Researcher: The site on this AP complex subunit sigma, from oysters (Ostreidae), mixes greasy patches with charged side chains and backbone groups. A binder has to cover the first without leaving the others buried and unpaired.

The target sequence is: MIHFLMIVSSAGKPRISRFFSHQTEQIKTQTAVINLCQRDGKKEGFVSYKDMTVVYKLYSSLYFLAGVSQDENELAVFELFQNLVETLNTYFGKVTEVDILFNMDRVYMIIDEMIIDGHIAETCSNRTLVPILLMDAAK

The starting 90-residue minibinder is: SRRDRELIRRHVRPAIREFRSGIVGLERMARRETDPEKRRAILYAIWKAKRMLPLFEANPDGIIGVGALSREEQRRQFRRFAEEWLRANQ

Modelled complex:
Amino acid sequence: MIHFLMIVSSAGKPRISRFFSHQTEQIKTQTAVINLCQRDGKKEGFVSYKDMTVVYKLYSSLYFLAGVSQDENELAVFELFQNLVETLNTYFGKVTEVDILFNMDRVYMIIDEMIIDGHIAETCSNRTLVPILLMDAAK
Amino acid sequence: SRRDRELIRRHVRPAIREFRSGIVGLERMARRETDPEKRRAILYAIWKAKRMLPLFEANPDGIIGVGALSREEQRRQFRRFAEEWLRANQ
Repeated sequence: MIHFLMIVSSAGKPRISRFFSHQTEQIKTQTAVINLCQRDGKKEGFVSYKDMTVVYKLYSSLYFLAGVSQDENELAVFELFQNLVETLNTYFGKVTEVDILFNMDRVYMIIDEMIIDGHIAETCSNRTLVPILLMDAAK
Repeated sequence: SRRDRELIRRHVRPAIREFRSGIVGLERMARRETDPEKRRAILYAIWKAKRMLPLFEANPDGIIGVGALSREEQRRQFRRFAEEWLRANQ
């Protein structure tokens, strides 16, 4: 199960935090996992946090982090990050931190199409974007 | 960090207002659409947006998945929504 997904600036500033399971101390969890990944200093990897594995990967200037159950396939999580980045790049044209910040609602909608109840549900960028593009057309 | 969260919150508030306006626009599109397949896609967008709006309003820093639905439950709730919407907007 995927418990959370985060998008974080290279400076360690959280931009997106989506939790798929109940967390009583969401802000503490966010701070702790960001610090763990920054301390590790690599472009991609795994760190342990409580009963979870935190999978992380740097894409340009944005870190993608996911906290997963220890029985989760970490390779599928890296594929999820790649699919999410491709979807964001399709929508924004080479996504930047500013795009995320000013369009958080669209980014959360994209994530919510791809991950349902903590499980990977959709990996196709075009299908993922249908409801988002319809919302944009309706404005 | 607190400053960063305040900056995110400032940008989320205007986005929530635009998001509500987007839902109204989707409803207008659905009433005019005659192709059943296209209308179903618009109804799904409305259903999803209405489901997510309270989460944005309650937690602008993140979305908590309490009460998250399985794929099957989401399909069932969407079908119910679409049927009710079509009856109300004949």

Modeller: The structures and binding effects are all computed, so treat them as plausible estimates rather than measurements. The binder meets the site with its first two helices, the following loop and a little of helix 3. Each mutant is compared with its parent, the best design so far.

Researcher: What do A15E, Y44F and D61F do?

Modeller: They are expected to hurt badly, and no reliable complex emerges. Phe44 lacks the hydroxyl for hydrogen bonding to target Glu113, Glu15 brings an acid near target Asp105, and Phe61 replaces a loop residue that bonds to target Tyr108. Any could contribute.

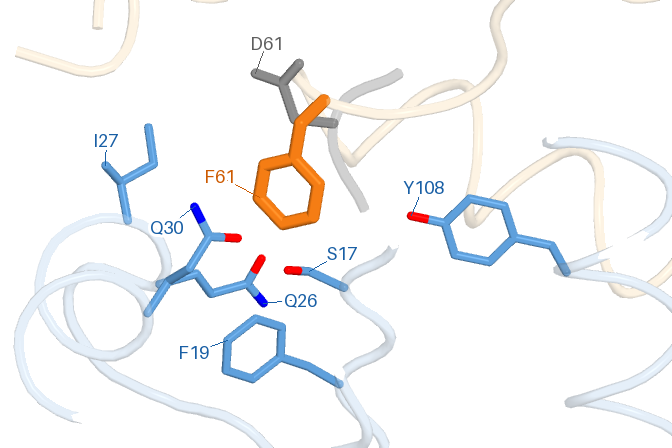
D61F is shown near target Ile27 and Tyr108, with the old side chain gray, the new one orange and target residues blue. Dashes in these pictures mark polar contacts in a single prediction; the discussion ignores those that don't recur across predictions.

Researcher: And H11Q, K48R and Q74R?

Modeller: This mutant is far less likely to bind, by the model. Gln11 loses histidine's contact with target Phe102. Arg48 keeps lysine's salt bridge to target Glu113 but not to Asp112, and Arg74 finds no steady partner. The binder also shifts, separating its Asp4 from target Lys13.

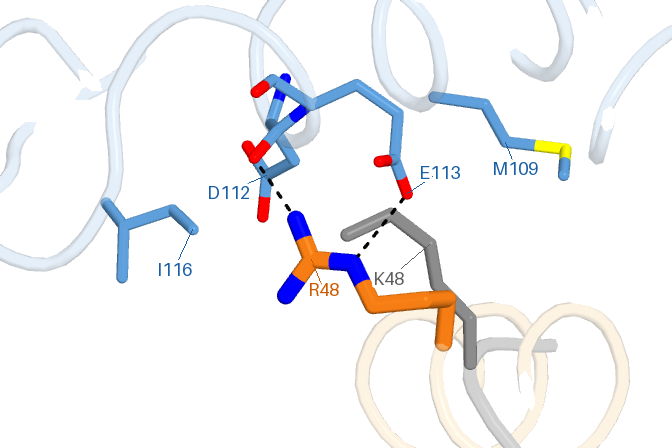
K48R is shown with target Asp112 and Glu113.

Researcher: What about F19L with Q74R?

Modeller: The pair is predicted to improve binding and becomes the parent. In helix 1, the smaller Leu19 stays against target Asp105 but leaves Met109 and Met135. In helix 3, where glutamine only grazes target Ile116, Arg74 rests against it and forms a salt bridge with Asp112. A positive charge plausibly suits this acidic patch, though neither mutation is tested alone.

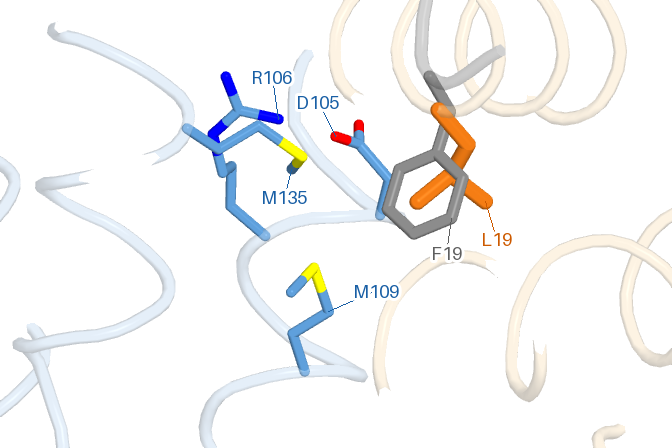
F19L is shown with target Asp105, Met109 and Met135.

Researcher: How do E18S, V66P and A68Q fare?

Modeller: They are expected to help, and all carry forward into the new parent. Ser18 in helix 1 trades a salt bridge with target Lys139 for hydrogen bonds to Asp105, Arg106 and Lys139. The two loop positions, previously marginal, now engage. Pro66 lies against target Phe20, Ser21 and His22, with a backbone hydrogen bond to Arg18. Gln68 reaches target Phe20 and bonds to Asp112 and the Asp117 backbone. Proline may stiffen the loop while glutamine adds polar reach, but the credit cannot be divided.

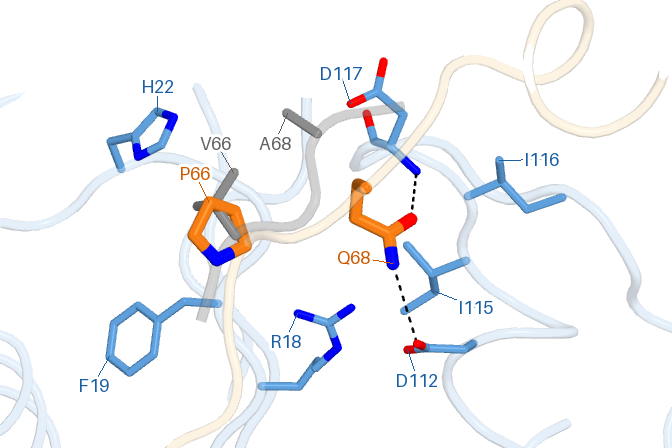
V66P and A68Q are shown with target Arg18, His22, Asp112 and Asp117.

Researcher: What happens with H11Q, I63Y and R71A?

Modeller: Binding is predicted to be severely impaired, with no dependable placement. In the parent, His11 meets target Leu101 and Phe102, Ile63 nestles among target Ser17, Phe19, Gln26 and Ile27, and Arg71 bonds to the backbone of target Ile120. Helix 1, the loop and helix 3 may all lose their hold.

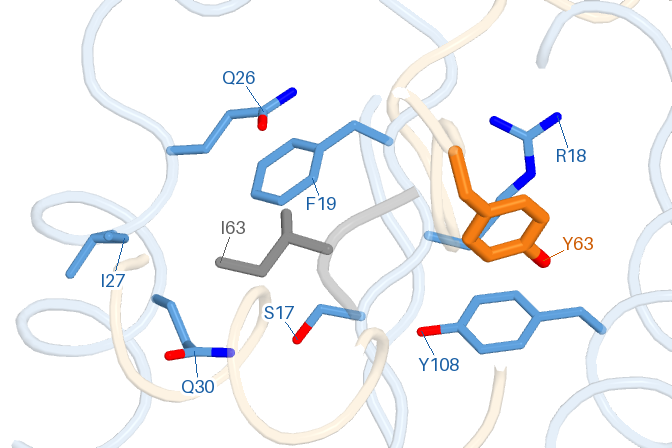
I63Y is overlaid on the parent's pose near target Phe19, Gln26 and Ile27.

Researcher: And H11Q and I63Y with I42V?

Modeller: That too is expected to be a much weaker binder, without a trustworthy complex. Valine shortens the helix 2 side chain that touches target Leu134, but its effect is obscured by the other mutations.

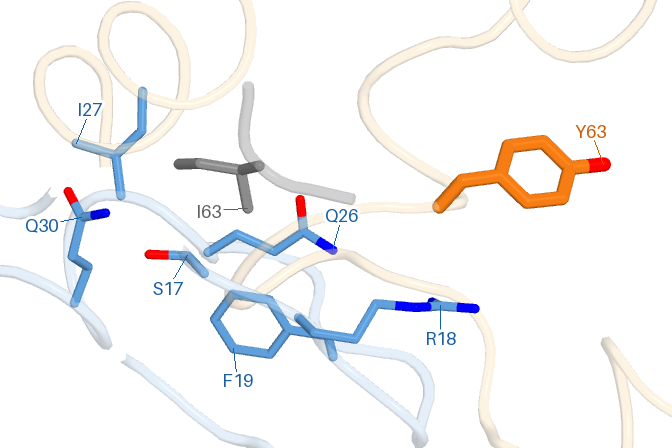
I63Y is superimposed on the parent's pose beside target Ser17, Phe19 and Ile27.

Researcher: What about just H11Q and I63Y?

Modeller: These are expected to hurt greatly even without R71A or I42V. Gln11 touches target Met104 instead of Leu101 and Phe102. Tyr63 leaves isoleucine's niche and only brushes target Asn103, while binder Pro66 loses target Arg18, Phe20 and His22. Tyrosine may be too bulky, though H11Q could also be responsible.

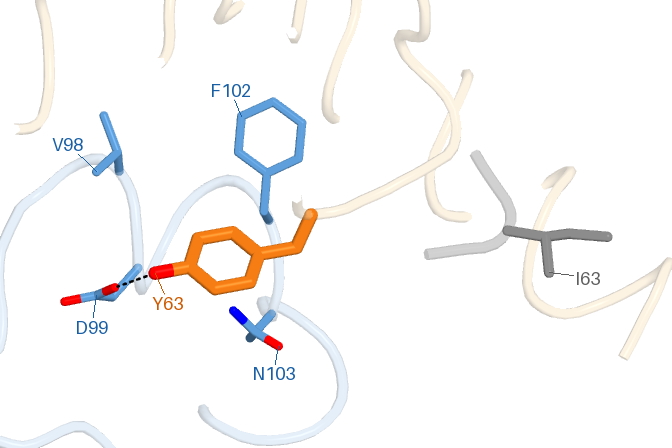
I63Y is shown near target Phe102 and Asn103, with the parent laid onto the mutant's pose.

Researcher: What do R5L and Y44Q change?

Modeller: Predicted binding is about the same, so the parent stays. Binder Arg5 hardly reaches target Ile27, and Leu5 has no steady contact. Gln44 gives up tyrosine's hydrogen bond to target Glu113 and its contact with Pro131, which suggests that these are dispensable here.

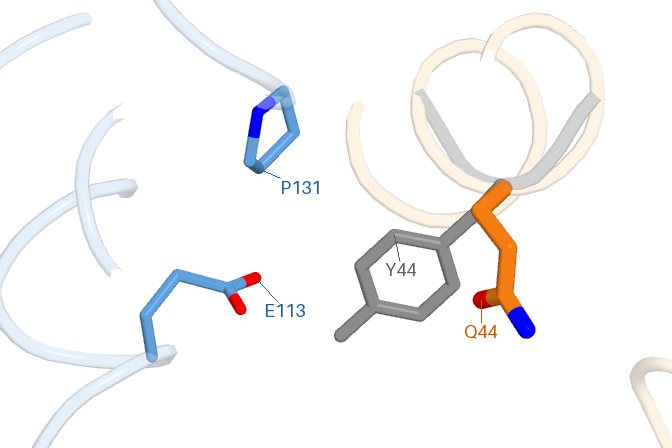
Y44Q is shown with target Glu113 and Pro131.

Researcher: How about A15K, A45M and M52N?

Modeller: By the model, binding becomes far less likely, and the placement is uncertain. The parent's Ala15 and Ala45 sit against target Asp105 and Pro131 respectively, where long side chains may not fit. Asn52 puts a short polar group where methionine spans target Tyr108, Met109 and Asp112.

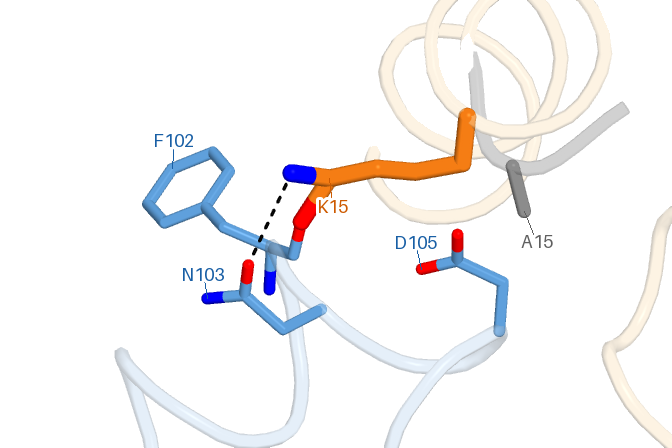
A15K is shown with target Phe102, Asn103 and Asp105.

Researcher: And D4P, A15L and K48I?

Modeller: A much weaker binder is expected, sitting in a different orientation. Pro4 loses the salt bridge to target Lys13, and Leu15 leaves target Asp105. Ile48 touches target Val130, whereas lysine pairs with Glu113 and bonds to the Met109 backbone. Lost charge pairing and crowding at position 15 are both plausible causes.

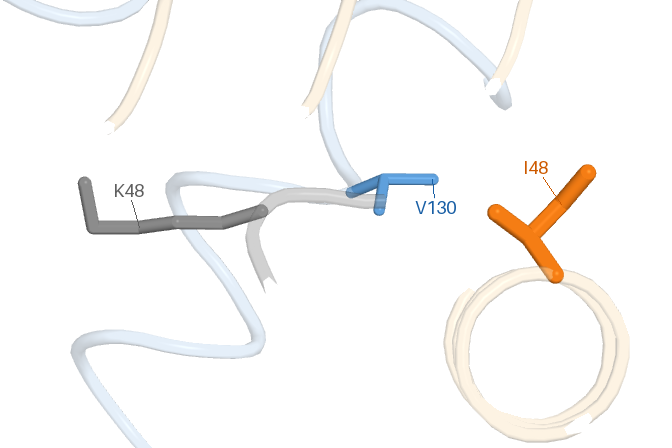
K48I is shown beside target Val130, with the parent laid onto the mutant's pose.

Researcher: What comes of D4E and I64L?

Modeller: They are expected to make little difference and are not kept. Glu4 still touches target Lys13, without the salt bridge. Leu64 preserves the backbone pairing with target Ser17 and Phe19 and the contacts with Arg18 and Tyr108, as might be expected of a similar aliphatic residue.

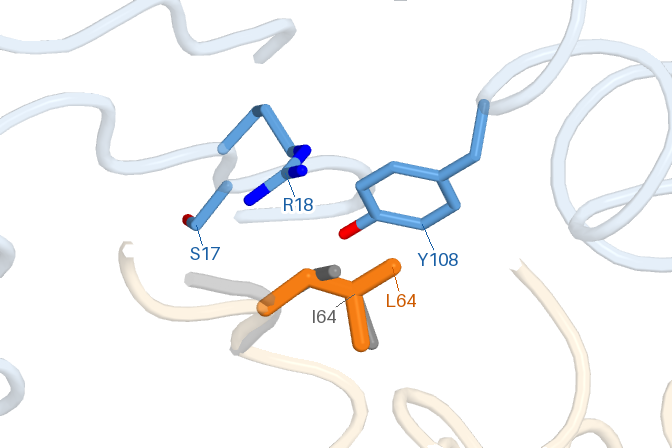
I64L is shown with target Ser17, Arg18 and Tyr108.

Researcher: What about G25S, G62Q and R71N?

Modeller: Together they are predicted to impair binding. Ser25 adds contact with target Ala138 and Lys139, and Gln62 with target Met104. However, the shorter Asn71 loses the bond to the backbone of target Ile120, and binder Lys48 switches its hydrogen bond from target Met109 to Asp112. The added surface apparently does not compensate.

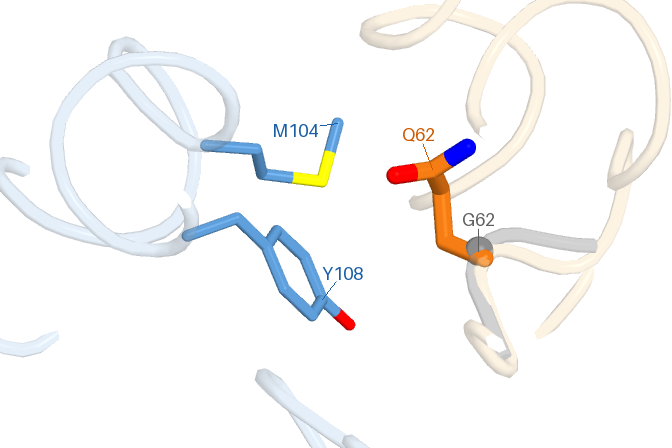
G62Q is shown with target Met104 and Tyr108.

Researcher: How does the mutant with G25I, I63L and I64F compare?

Modeller: It is less likely to bind, by the model. Ile25 meets target Ala138, but Leu63 loses target Ser17 and Phe19, keeping Gln26 and Ile27. Phe64 retains the backbone bonds yet no longer lies against target Arg18. Binder Met29 and Ile42 also lose target Ala137 and Leu134 respectively. Shape may matter here as much as greasiness.

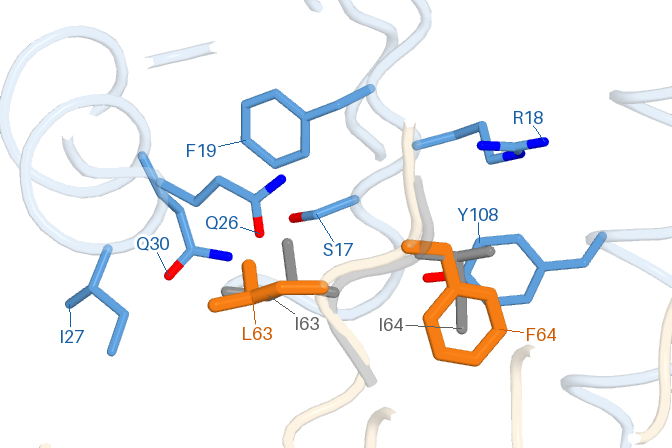
I64F and I63L are shown with target Arg18, Phe19, Ile27 and Tyr108.

Researcher: And A45V, L55P and P66A?

Modeller: They are expected to hurt substantially. Val45 still touches target Pro131, and Ala66 keeps target Phe20 and Ser21 while bonding to Phe19 instead of Arg18, so these contacts explain little. Binder Leu55 scarcely meets the target, but proline there could distort helix 2.

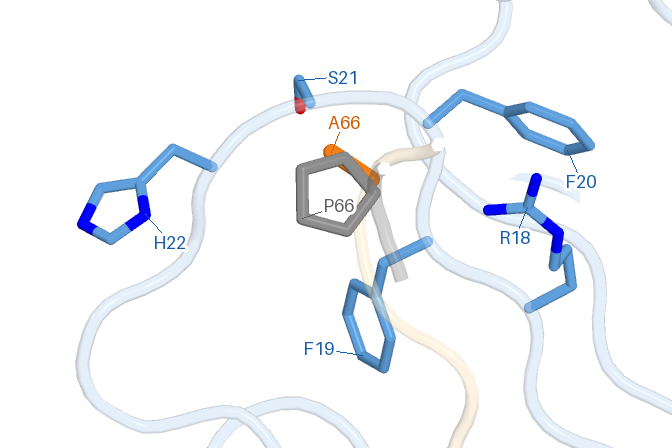
P66A is shown with target Phe19, Phe20, Ser21 and His22.

Researcher: What do D4S and L19Q do?

Modeller: They are predicted to impair binding sharply, leaving no convincing complex. Ser4 has no charge to offer target Lys13. Since the D4E mutant tolerates losing that salt bridge, suspicion falls on polar Gln19 replacing leucine against target Asp105, though this is unproven.

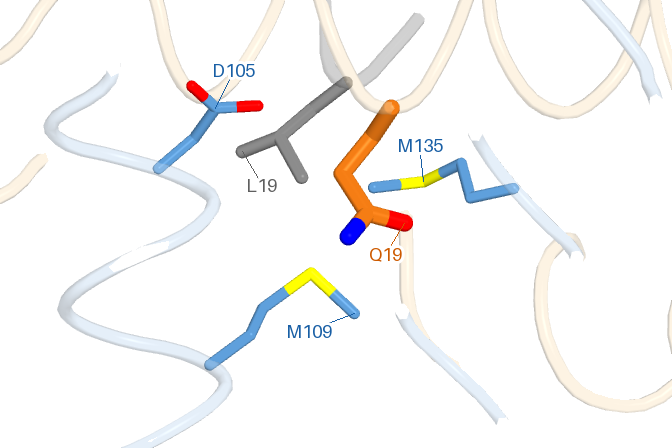
L19Q is overlaid on the parent's pose near target Asp105, Met109 and Met135.

Researcher: How about Q68G with R71S?

Modeller: This is expected to be a far weaker binder, and it docks differently. Gly68 has no side chain to reach target Phe20, Asp112 or Asp117, and Ser71 loses arginine's hold on target Ile116 and Ile120. The longer residues probably help position the loop and helix 3.

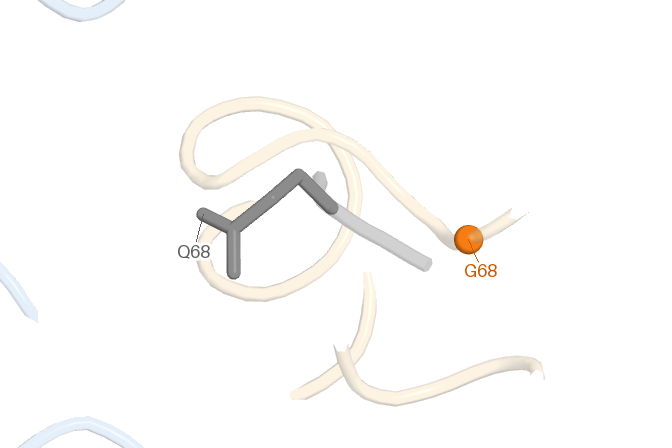
Q68G is shown with the parent laid onto the mutant's pose and no target residue near enough to draw.

Researcher: And L26K with D61L?

Modeller: The model makes binding much less likely and cannot place the binder reliably. Lys26 brings a charge to where leucine covers target Leu134, Met135 and Ala138, probably a poor match for that nonpolar patch. Binder Asp61 only skims target Ile27, but replacing it could alter the loop.

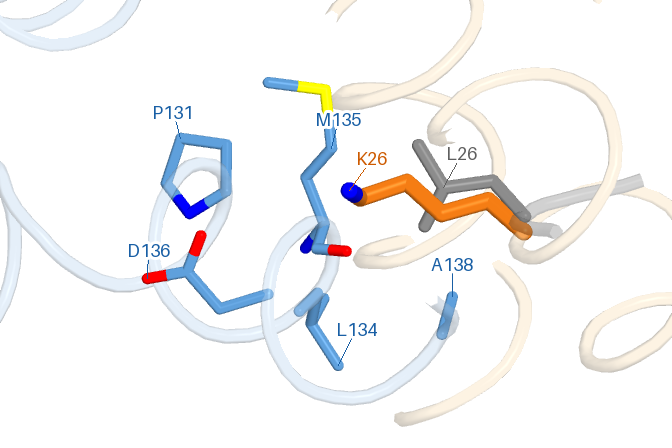
L26K is overlaid on the parent's pose beside target Leu134, Met135 and Ala138.

Researcher: What happens with I63V and P66L?

Modeller: They are expected to hurt a great deal. Val63 leaves the niche by target Phe19 and Ile27 for Tyr108, and Leu66 keeps none of proline's contacts. The binder shifts, pulling helix 1 from target Lys13 and Arg15, which suggests that the loop's fit steers distant contacts.

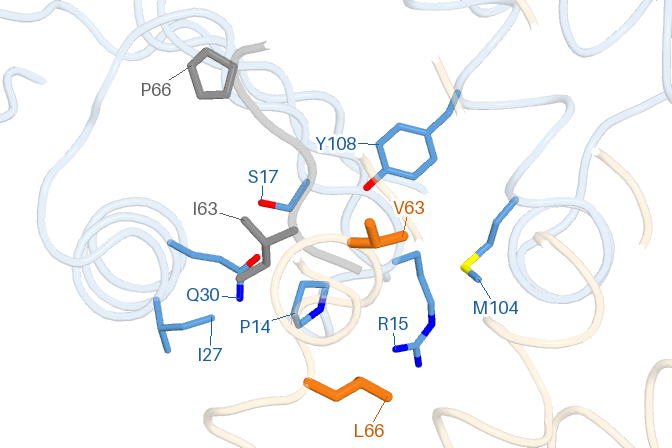
I63V and P66L are shown with target Arg15, Ser17, Ile27 and Tyr108.

Researcher: Which design comes out best overall?

Modeller: The one carrying F19L and Q74R plus E18S, V66P and A68Q. It is expected to be a much stronger binder than the start, and its interface is predicted with confidence.

Its sequence is: SRRDRELIRRHVRPAIRSLRSGIVGLERMARRETDPEKRRAILYAIWKAKRMLPLFEANPDGIIGPGQLSREERRRQFRRFAEEWLRANQ

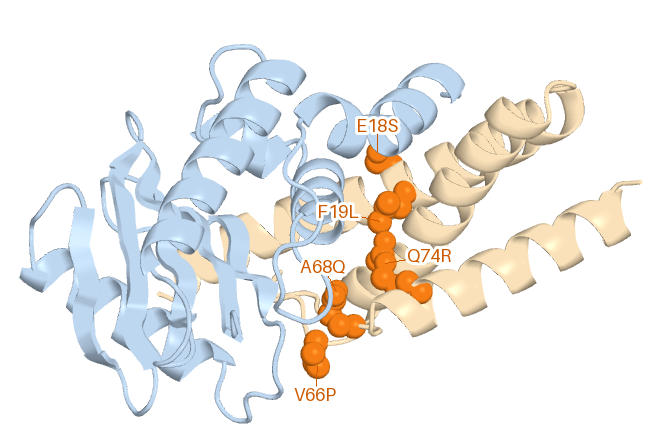
The whole final complex shows the target pale blue and the binder pale orange, with side chains that differ from the start as orange spheres.

Researcher: So what does this target want from a binder?

Modeller: The predictions favor a closely fitted loop, though grouped mutations make each preference an inference. Binder position 64, isoleucine or leucine, pairs its backbone with the target strand at Ser17 and Phe19. Around it, Ile63 fills a niche, Pro66 lies along target Phe20 to His22, and Gln68 supplies a long polar side chain.

On the helices, they favor nonpolar Leu19, Leu26, Met52 and Phe56, small alanines at 15 and 45, His11 against target Phe102, and a small hydrogen-bonding serine at 18. Positive Lys48 and Arg74 complement the target's acidic Asp112 and Glu113 patch, while Arg71 reaches the backbone of target Ile120. Binder Arg5 and Tyr44 look more forgiving.

The predictions argue against reshaping binder positions 63 and 66, shortening 68 and 71, putting polar or charged groups at 19, 26 or 52, enlarging 15, or introducing proline into helix 2.